Q: What is the target, and where does the binder sit on it?

A: It is an Hpt domain-containing protein from Planctomycetota, possibly one domain of a longer chain. The site is a mostly helical surface, and the binder is a nanobody.

Q: Here is the target sequence: MEKENFNINEALSRLDGDAGLLRELAGLFLENYPAQLEGIQSAVAQNDSKALENAAHNIKGSAGVICAKPVFEVAQRLEIMGKENNLTSVKEIYATLEKELGRLRSKLEAIIVENPL

And here is the starting nanobody: QVQLVESGGGVVQAGGSLRLSCAASGSIFGFNIMAWYRQAPGNVRRLVAAISSGGKYTNYEDSVRGRFTISRDNAENTVSLQMNSLKPEDTAIYYCNVRYVIGGRIRRSDSWGQGTQVTVSS

How are substitutions judged?

A: Every effect described rests on how a structure prediction rates the interface, so structures and outcomes alike are computed, not measured. Each candidate is made from, and compared with, the best design so far, the incumbent. Numbering is sequential along each chain, not an antibody scheme.

Q: The first candidate has isoleucine in place of Phe31, a CDR1 residue resting against the target's Leu28 and Asn32. Does that strengthen or weaken the complex?

A: It is predicted to do neither, and the incumbent stays. Isoleucine reaches the same residues, which suggests that this contact needs no aromatic ring.

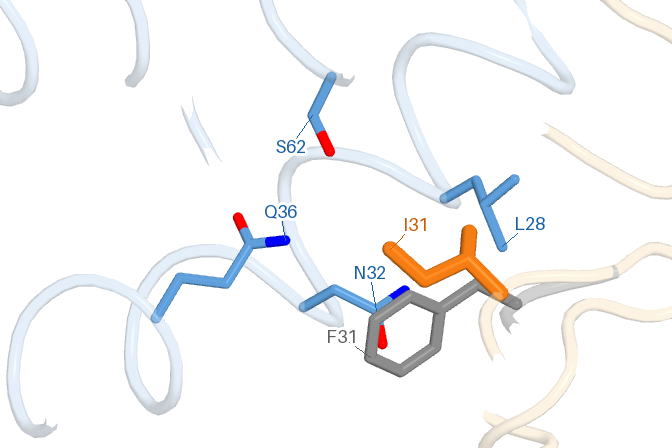
Isoleucine (orange) in place of Phe31 (gray), with target Leu28, Asn32, Gln36 and Ser62 in blue. The close-ups each come from a single predicted structure, whose polar contacts are dashed; the description keeps to bonds found in a majority of the models.

Q: In CDR2, take leucine in place of Ala50, tyrosine in place of Ser53 and phenylalanine in place of Tyr57. Ala50 meets target Glu24, Ser53 grazes target Leu28, Glu31 and Asn32, and Tyr57 covers target Gly27, Leu30, Glu31 and Ile112. Does the binder attach better?

A: No, it is predicted to attach far less well, with no reliable placement. The larger side chains may crowd the helix, or the lost hydroxyl at 57 may matter; the effects cannot be separated.

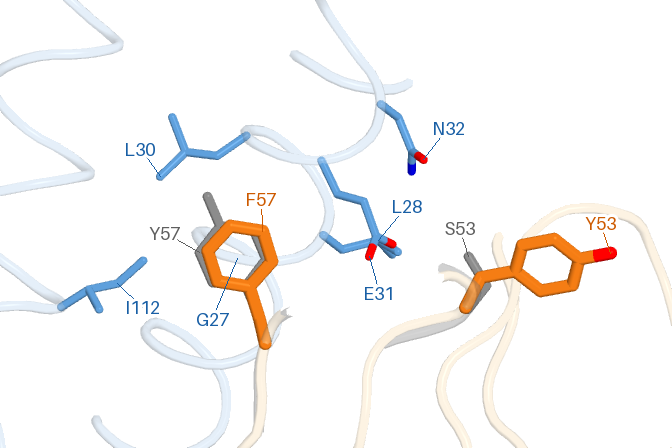
Phenylalanine in place of Tyr57 and tyrosine in place of Ser53, overlaid on the earlier pose near target Leu28, Glu31 and Ile112.

Q: Consider histidine in place of Phe31, lysine in place of Gly55 and aspartate in place of Tyr57. Both original rings lie on the target, and Gly55's backbone hydrogen-bonds to target Glu31. Where does this candidate stand?

A: Far behind the incumbent in predicted binding, and its position is uncertain. Aspartate might repel target Glu31, though any of the three could contribute.

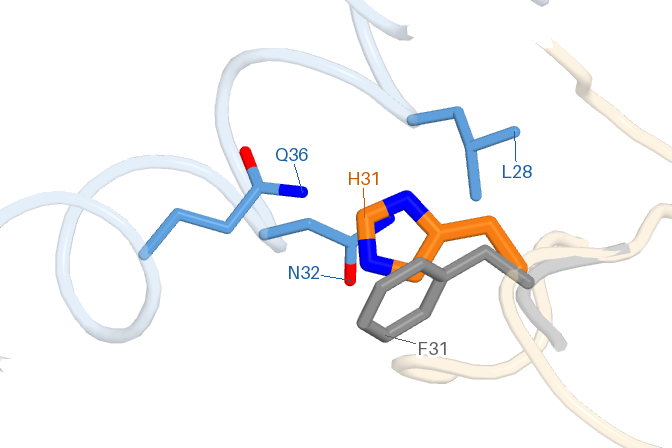
Histidine in place of Phe31, overlaid on the earlier pose near target Leu28, Asn32 and Gln36.

Q: What is the expected outcome of histidine in place of Lys56, whose backbone hydrogen-bonds to target Glu31?

A: Binding is expected to be impaired, and no dependable arrangement emerges. A backbone contact does not explain that; perhaps histidine suits the shape of this CDR2 turn less well.

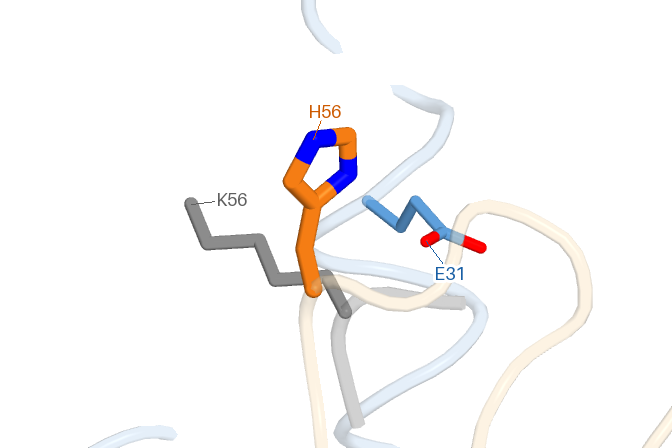
Histidine in place of Lys56, beside target Glu31.

Q: Is serine in place of Tyr57, the ring spanning target Gly27, Leu30, Glu31 and Ile112, harmful or helpful?

A: Very harmful, by the prediction, which cannot place the binder with confidence. A glycine leaves room on a helix for a ring to lie flat, and serine is probably too small to cover that patch.

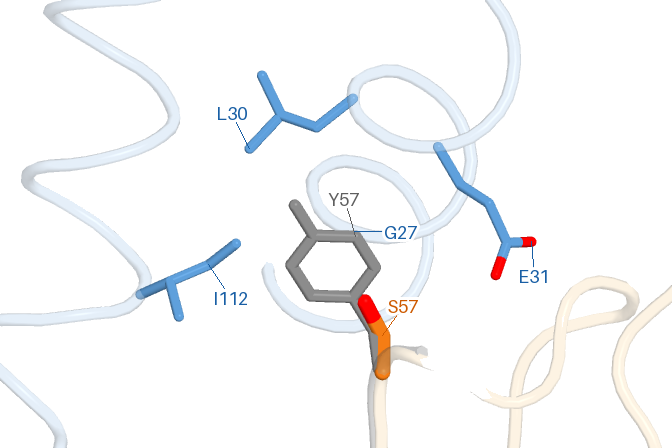
Serine in place of Tyr57, overlaid on the earlier pose near target Gly27, Leu30, Glu31 and Ile112.

Q: Now take arginine in place of Ile33, alanine in place of Ser53 and glycine in place of Asn59. Ile33 in CDR1 presses on target Glu24 and Leu28, Ser53 makes only glancing contact, and Asn59 skims target Gly20, Arg23 and Glu24. Is the complex stronger or weaker?

A: Much weaker as modelled, with no trustworthy contacts. Arginine may be too long for its space, or glycine may loosen CDR2, but no substitution is isolated.

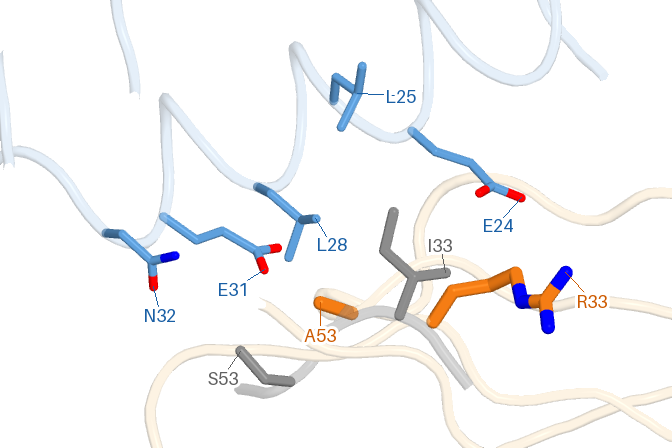
Arginine in place of Ile33 and alanine in place of Ser53, near target Glu24, Leu28 and Glu31.

Q: With lysine in place of Phe31, which lies against target Leu28 and Asn32, does the binder attach better?

A: No, it is predicted to attach less well, and its placement is unclear. Since isoleucine is tolerated, the likely trouble is putting a charge beside the target's leucine.

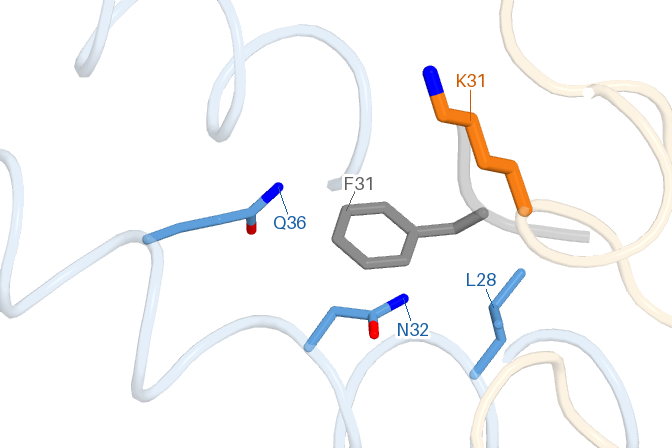
Lysine in place of Phe31, overlaid on the earlier pose near target Leu28, Asn32 and Gln36.

Q: Where does the binder stand with aspartate in place of Ser52, a CDR2 residue that hydrogen-bonds to target Glu31?

A: Far behind the incumbent in the prediction, without a settled pose. Aspartate normally cannot donate that hydrogen bond, and its charge probably repels the glutamate.

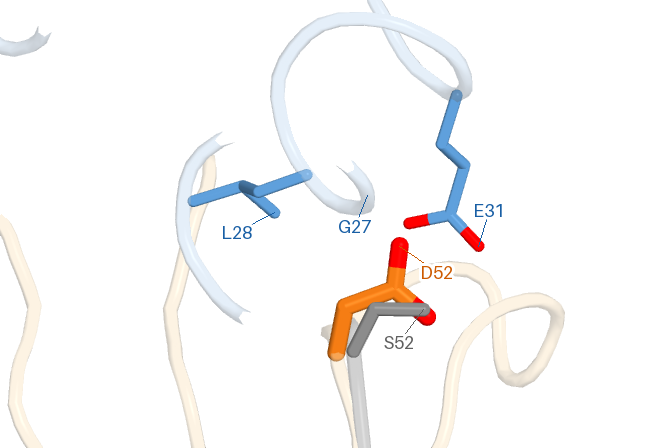
Aspartate in place of Ser52, overlaid on the earlier pose near target Gly27, Leu28 and Glu31.

Q: What is expected from arginine in place of Tyr57, whose ring touches target Glu31 as well as Gly27, Leu30 and Ile112?

A: Severely impaired binding is expected, and the new contacts are uncertain. Length and a positive charge near the glutamate apparently cannot stand in for an aromatic face.

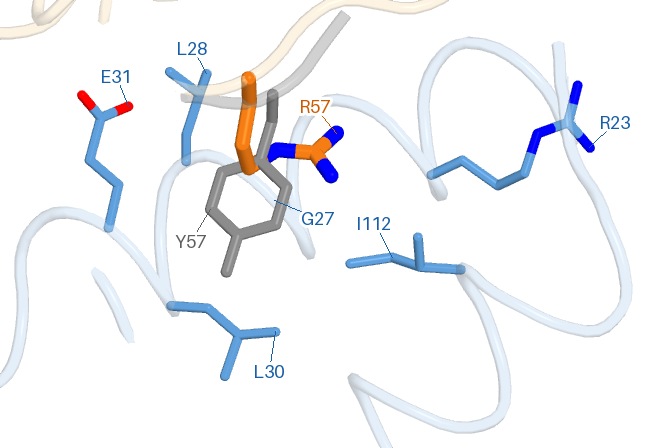
Arginine in place of Tyr57, near target Arg23, Gly27, Leu30, Glu31 and Ile112.

Q: Is leucine in place of Ile33, which contacts target Glu24 and Leu28, harmful or helpful?

A: Harmful, as computed, with no convincing pose. The two side chains match in size and greasiness, so shape is the likely cause: leucine branches farther from the backbone.

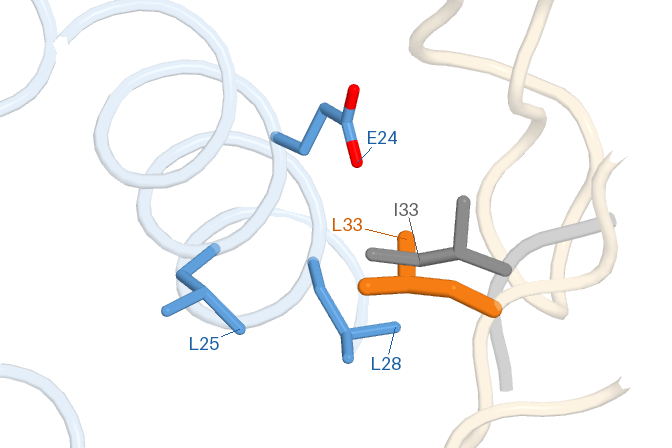
Leucine in place of Ile33, near target Glu24, Leu25 and Leu28.

Q: Does threonine in place of Ser52, a hydrogen-bond partner of target Glu31, strengthen or weaken the complex?

A: It is predicted to strengthen it, and this candidate becomes the incumbent. Thr52 keeps the hydrogen bond and also touches target Leu28. Its extra methyl group probably fills a little space while the hydroxyl goes on serving the glutamate.

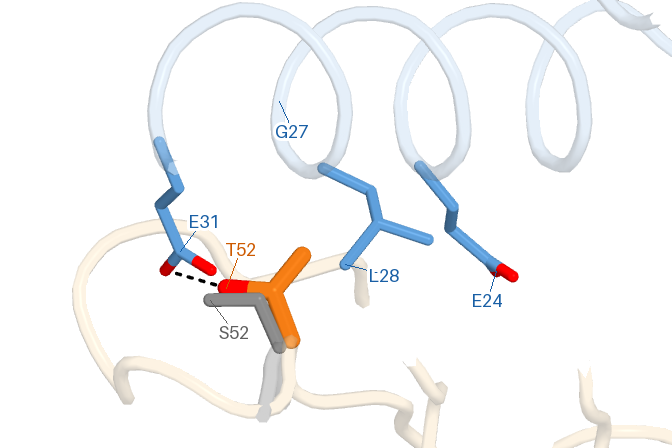
Threonine in place of Ser52, near target Glu24, Gly27, Leu28 and Glu31.

Q: Take leucine in place of Thr52, asparagine in place of Tyr57 and tyrosine in place of Gly104. The first two original residues both meet target Glu31, while Gly104 in CDR3 brushes target Gly61 and Val65. Does the binder attach better?

A: No, far less well in the prediction, which finds no firm placement. Losing both the hydroxyl at 52 and the ring at 57 is a plausible cause; the new tyrosine's share is unknown.

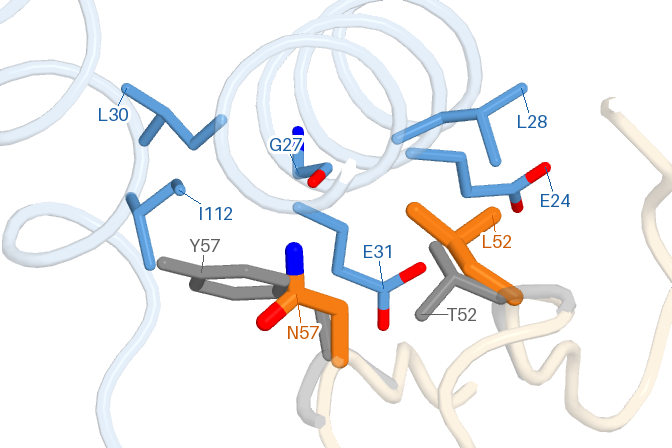
Asparagine in place of Tyr57 and leucine in place of Thr52, overlaid on the earlier pose near target Gly27, Leu28, Glu31 and Ile112.

Q: Where does the candidate with threonine in place of Val101 stand? That CDR3 valine leans on target Leu28.

A: About level in predicted binding, so valine stays. Thr101 touches target Val65 instead, binder Ile106 loses that same partner, and binder Arg99 gains contact with target Leu21. The exchanges seem to cancel.

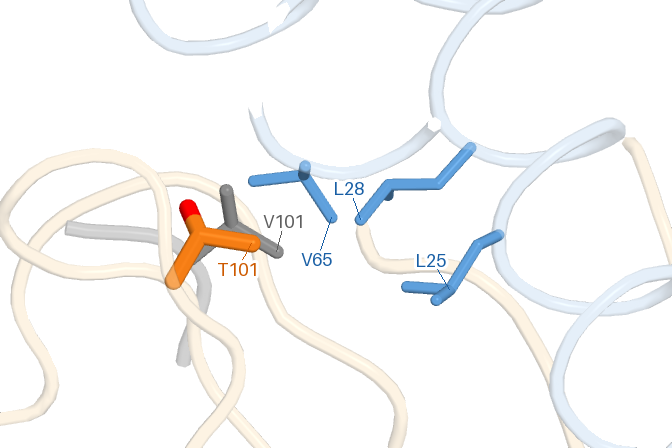
Threonine in place of Val101, near target Leu25, Leu28 and Val65.

Q: What is the expected outcome of proline in place of Phe31, which in this incumbent touches target Leu28, Asn32 and Gln36?

A: Binding is expected to improve, and Pro31 joins Thr52 in the incumbent. Proline keeps contact with target Leu28 and Asn32, while binder Val101 comes off that leucine. The contacts do not explain the gain; proline may stiffen CDR1 while still offering a nonpolar surface.

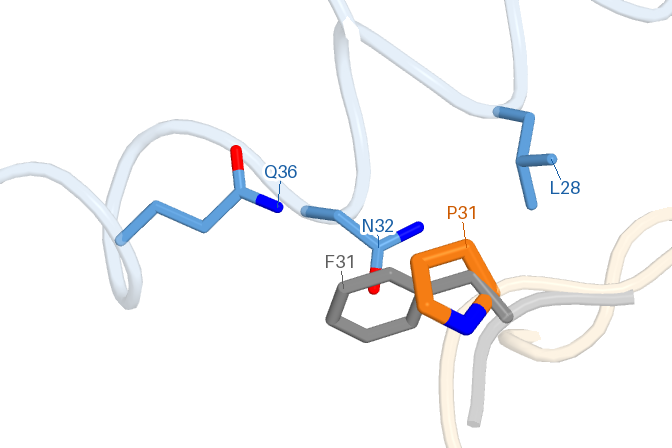
Proline in place of Phe31, near target Leu28, Asn32 and Gln36.

Q: Is serine back in place of Thr52, which touches target Leu28 and hydrogen-bonds to Glu31, harmful or helpful?

A: Harmful, as modelled, so threonine stays. Serine keeps the hydrogen bond but loses the leucine contact. Binder Asn59 gains a hydrogen bond to target Arg23, and binder Ile106 reaches target Leu21, apparently without compensating. This supports a role for the methyl group.

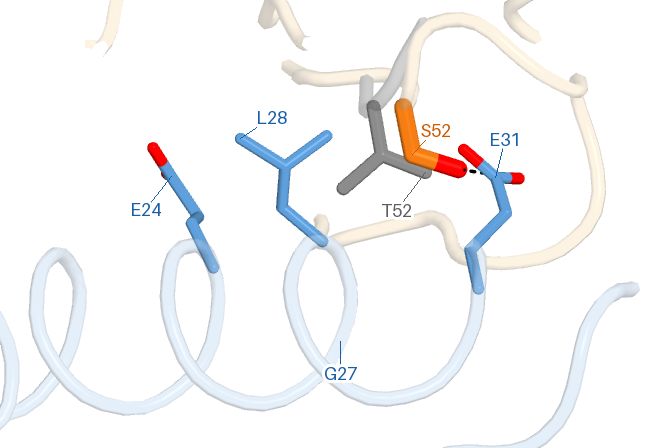
Serine in place of Thr52, near target Glu24, Gly27, Leu28 and Glu31.

Q: Does glutamine in place of the binder's Arg105, a CDR3 residue that only grazes target Val65, strengthen or weaken the complex?

A: Neither, in the prediction, and the incumbent is kept. Glutamine makes the same faint contact, so the charge here probably contributes little.

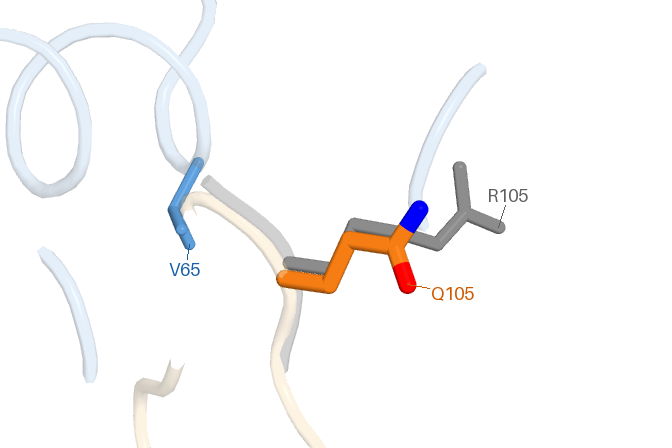
Glutamine in place of binder Arg105, beside target Val65.

Q: Consider leucine in place of Pro31, leucine in place of Thr52 and tyrosine in place of Gly104. Pro31 meets target Leu28 and Asn32, Thr52 holds target Leu28 and Glu31, and Gly104 skims target Gly61, Gly64 and Val65. Does the binder attach better?

A: No, predicted attachment is much poorer, with the pose unresolved. Both candidates carrying Leu52 and Tyr104 fare badly, which casts suspicion on that pair without separating them. Leucine has no hydroxyl to offer the glutamate.

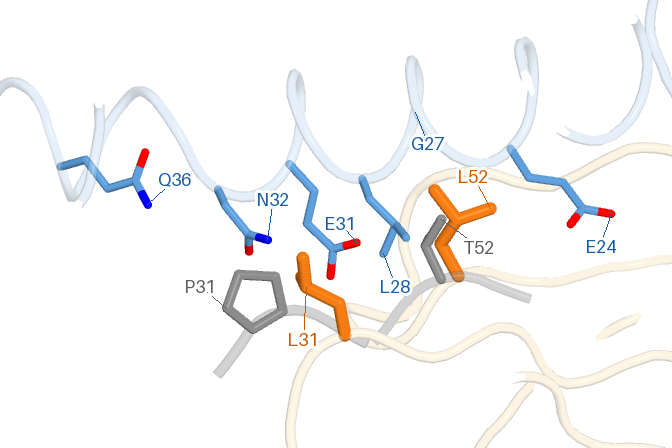
Leucine in place of both Thr52 and Pro31, near target Leu28, Glu31 and Asn32.

Q: Now take serine in place of Ile33, glycine in place of Lys56 and leucine in place of Arg99. Ile33 rests on target Glu24 and Leu28, Lys56 touches target Glu31 and bonds to it through the backbone, and Arg99 in CDR3 forms a salt bridge with target Glu24. Where does this candidate stand?

A: Ahead in predicted binding, and all three enter the incumbent. The binder shifts on the target. Ser33 hydrogen-bonds to target Glu24, Gly56 keeps the backbone bond, and Leu99 lies against target Leu21, Glu24 and Leu25.

The binder's framework joins in, with Tyr37 hydrogen-bonding to target Glu24 and Leu47 meeting target Gly20. Binder Thr52 moves from target Leu28 to Gly27, binder Pro31 also leaves that leucine, and binder Asn59 loses a hydrogen bond to target Glu24. Smaller side chains may let the binder reseat, trading a salt bridge for hydrogen bonds and nonpolar contact, but no single substitution can take the credit.

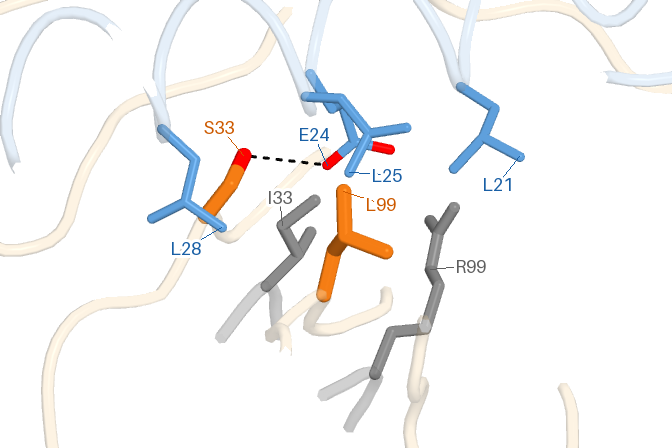
Leucine in place of Arg99 and serine in place of Ile33, near target Leu21, Glu24, Leu25 and Leu28.

Q: Is leucine in place of Arg108, a CDR3 residue that forms a salt bridge with target Glu24, harmful or helpful?

A: Very harmful, as computed. Leu108 finds no lasting contact. Binder Ser33 gains packing against target Glu24 and binder Ser53 a hydrogen bond to target Glu31, while binder Asn59 leaves target Ile112. With Arg99 already gone from the binder, the enclosed glutamate probably needs this arginine to balance its charge.

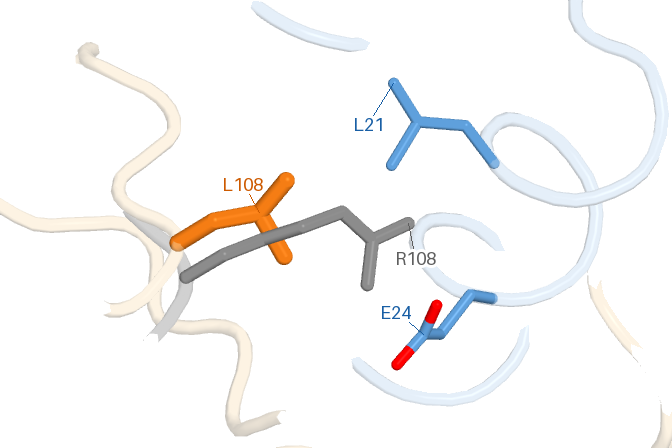
Leucine in place of Arg108, near target Leu21 and Glu24.

Q: Which design is best overall?

A: The one with proline in place of Phe31, serine in place of Ile33, threonine in place of Ser52, glycine in place of Lys56 and leucine in place of Arg99. Its predicted binding is far better than the starting nanobody's, and its interface is modelled with confidence.

Its sequence is: QVQLVESGGGVVQAGGSLRLSCAASGSIFGPNSMAWYRQAPGNVRRLVAAITSGGGYTNYEDSVRGRFTISRDNAENTVSLQMNSLKPEDTAIYYCNVLYVIGGRIRRSDSWGQGTQVTVSS

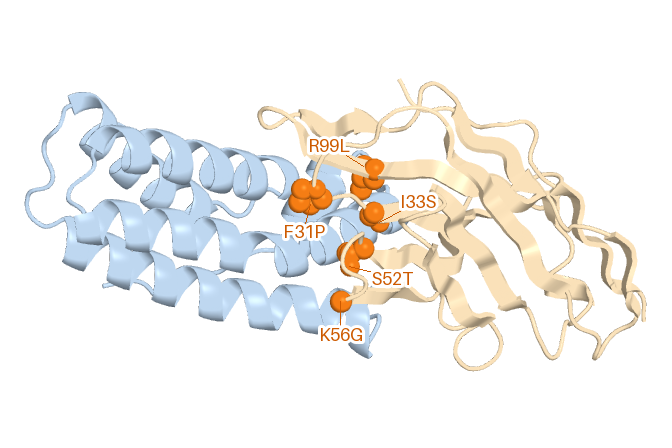
The whole final complex, with the target pale blue, the binder pale orange and the side chains that differ from the start as orange spheres.

Q: What does this target want from a binder?

A: The predictions favor a binder that satisfies two target glutamates. Glu24 takes hydrogen bonds from binder Ser33 and Tyr37 and a salt bridge from binder Arg108. Glu31 is held by the CDR2 backbone at 53, 54 and 56 and by a small hydroxyl side chain at 52, preferably threonine.

Around these, they favor an aromatic ring at binder position 57, where tyrosine covers target Gly27 and Leu30 and hydrogen-bonds to target Arg105. Nonpolar side chains suit the neighboring patch, with binder Leu99, Val101 and Ile106 together covering target Leu21, Leu25 and Val65. Proline does best of the residues tried at binder position 31. Binder Asn59 and Tyr60 also engage target Arg23, although binder Arg65 puts a like charge nearby, with untested effect.

The predictions argue against aspartate at binder position 52, serine or arginine at 57, lysine at 31, leucine at 33, histidine at 56, and removing the last positive partner of target Glu24.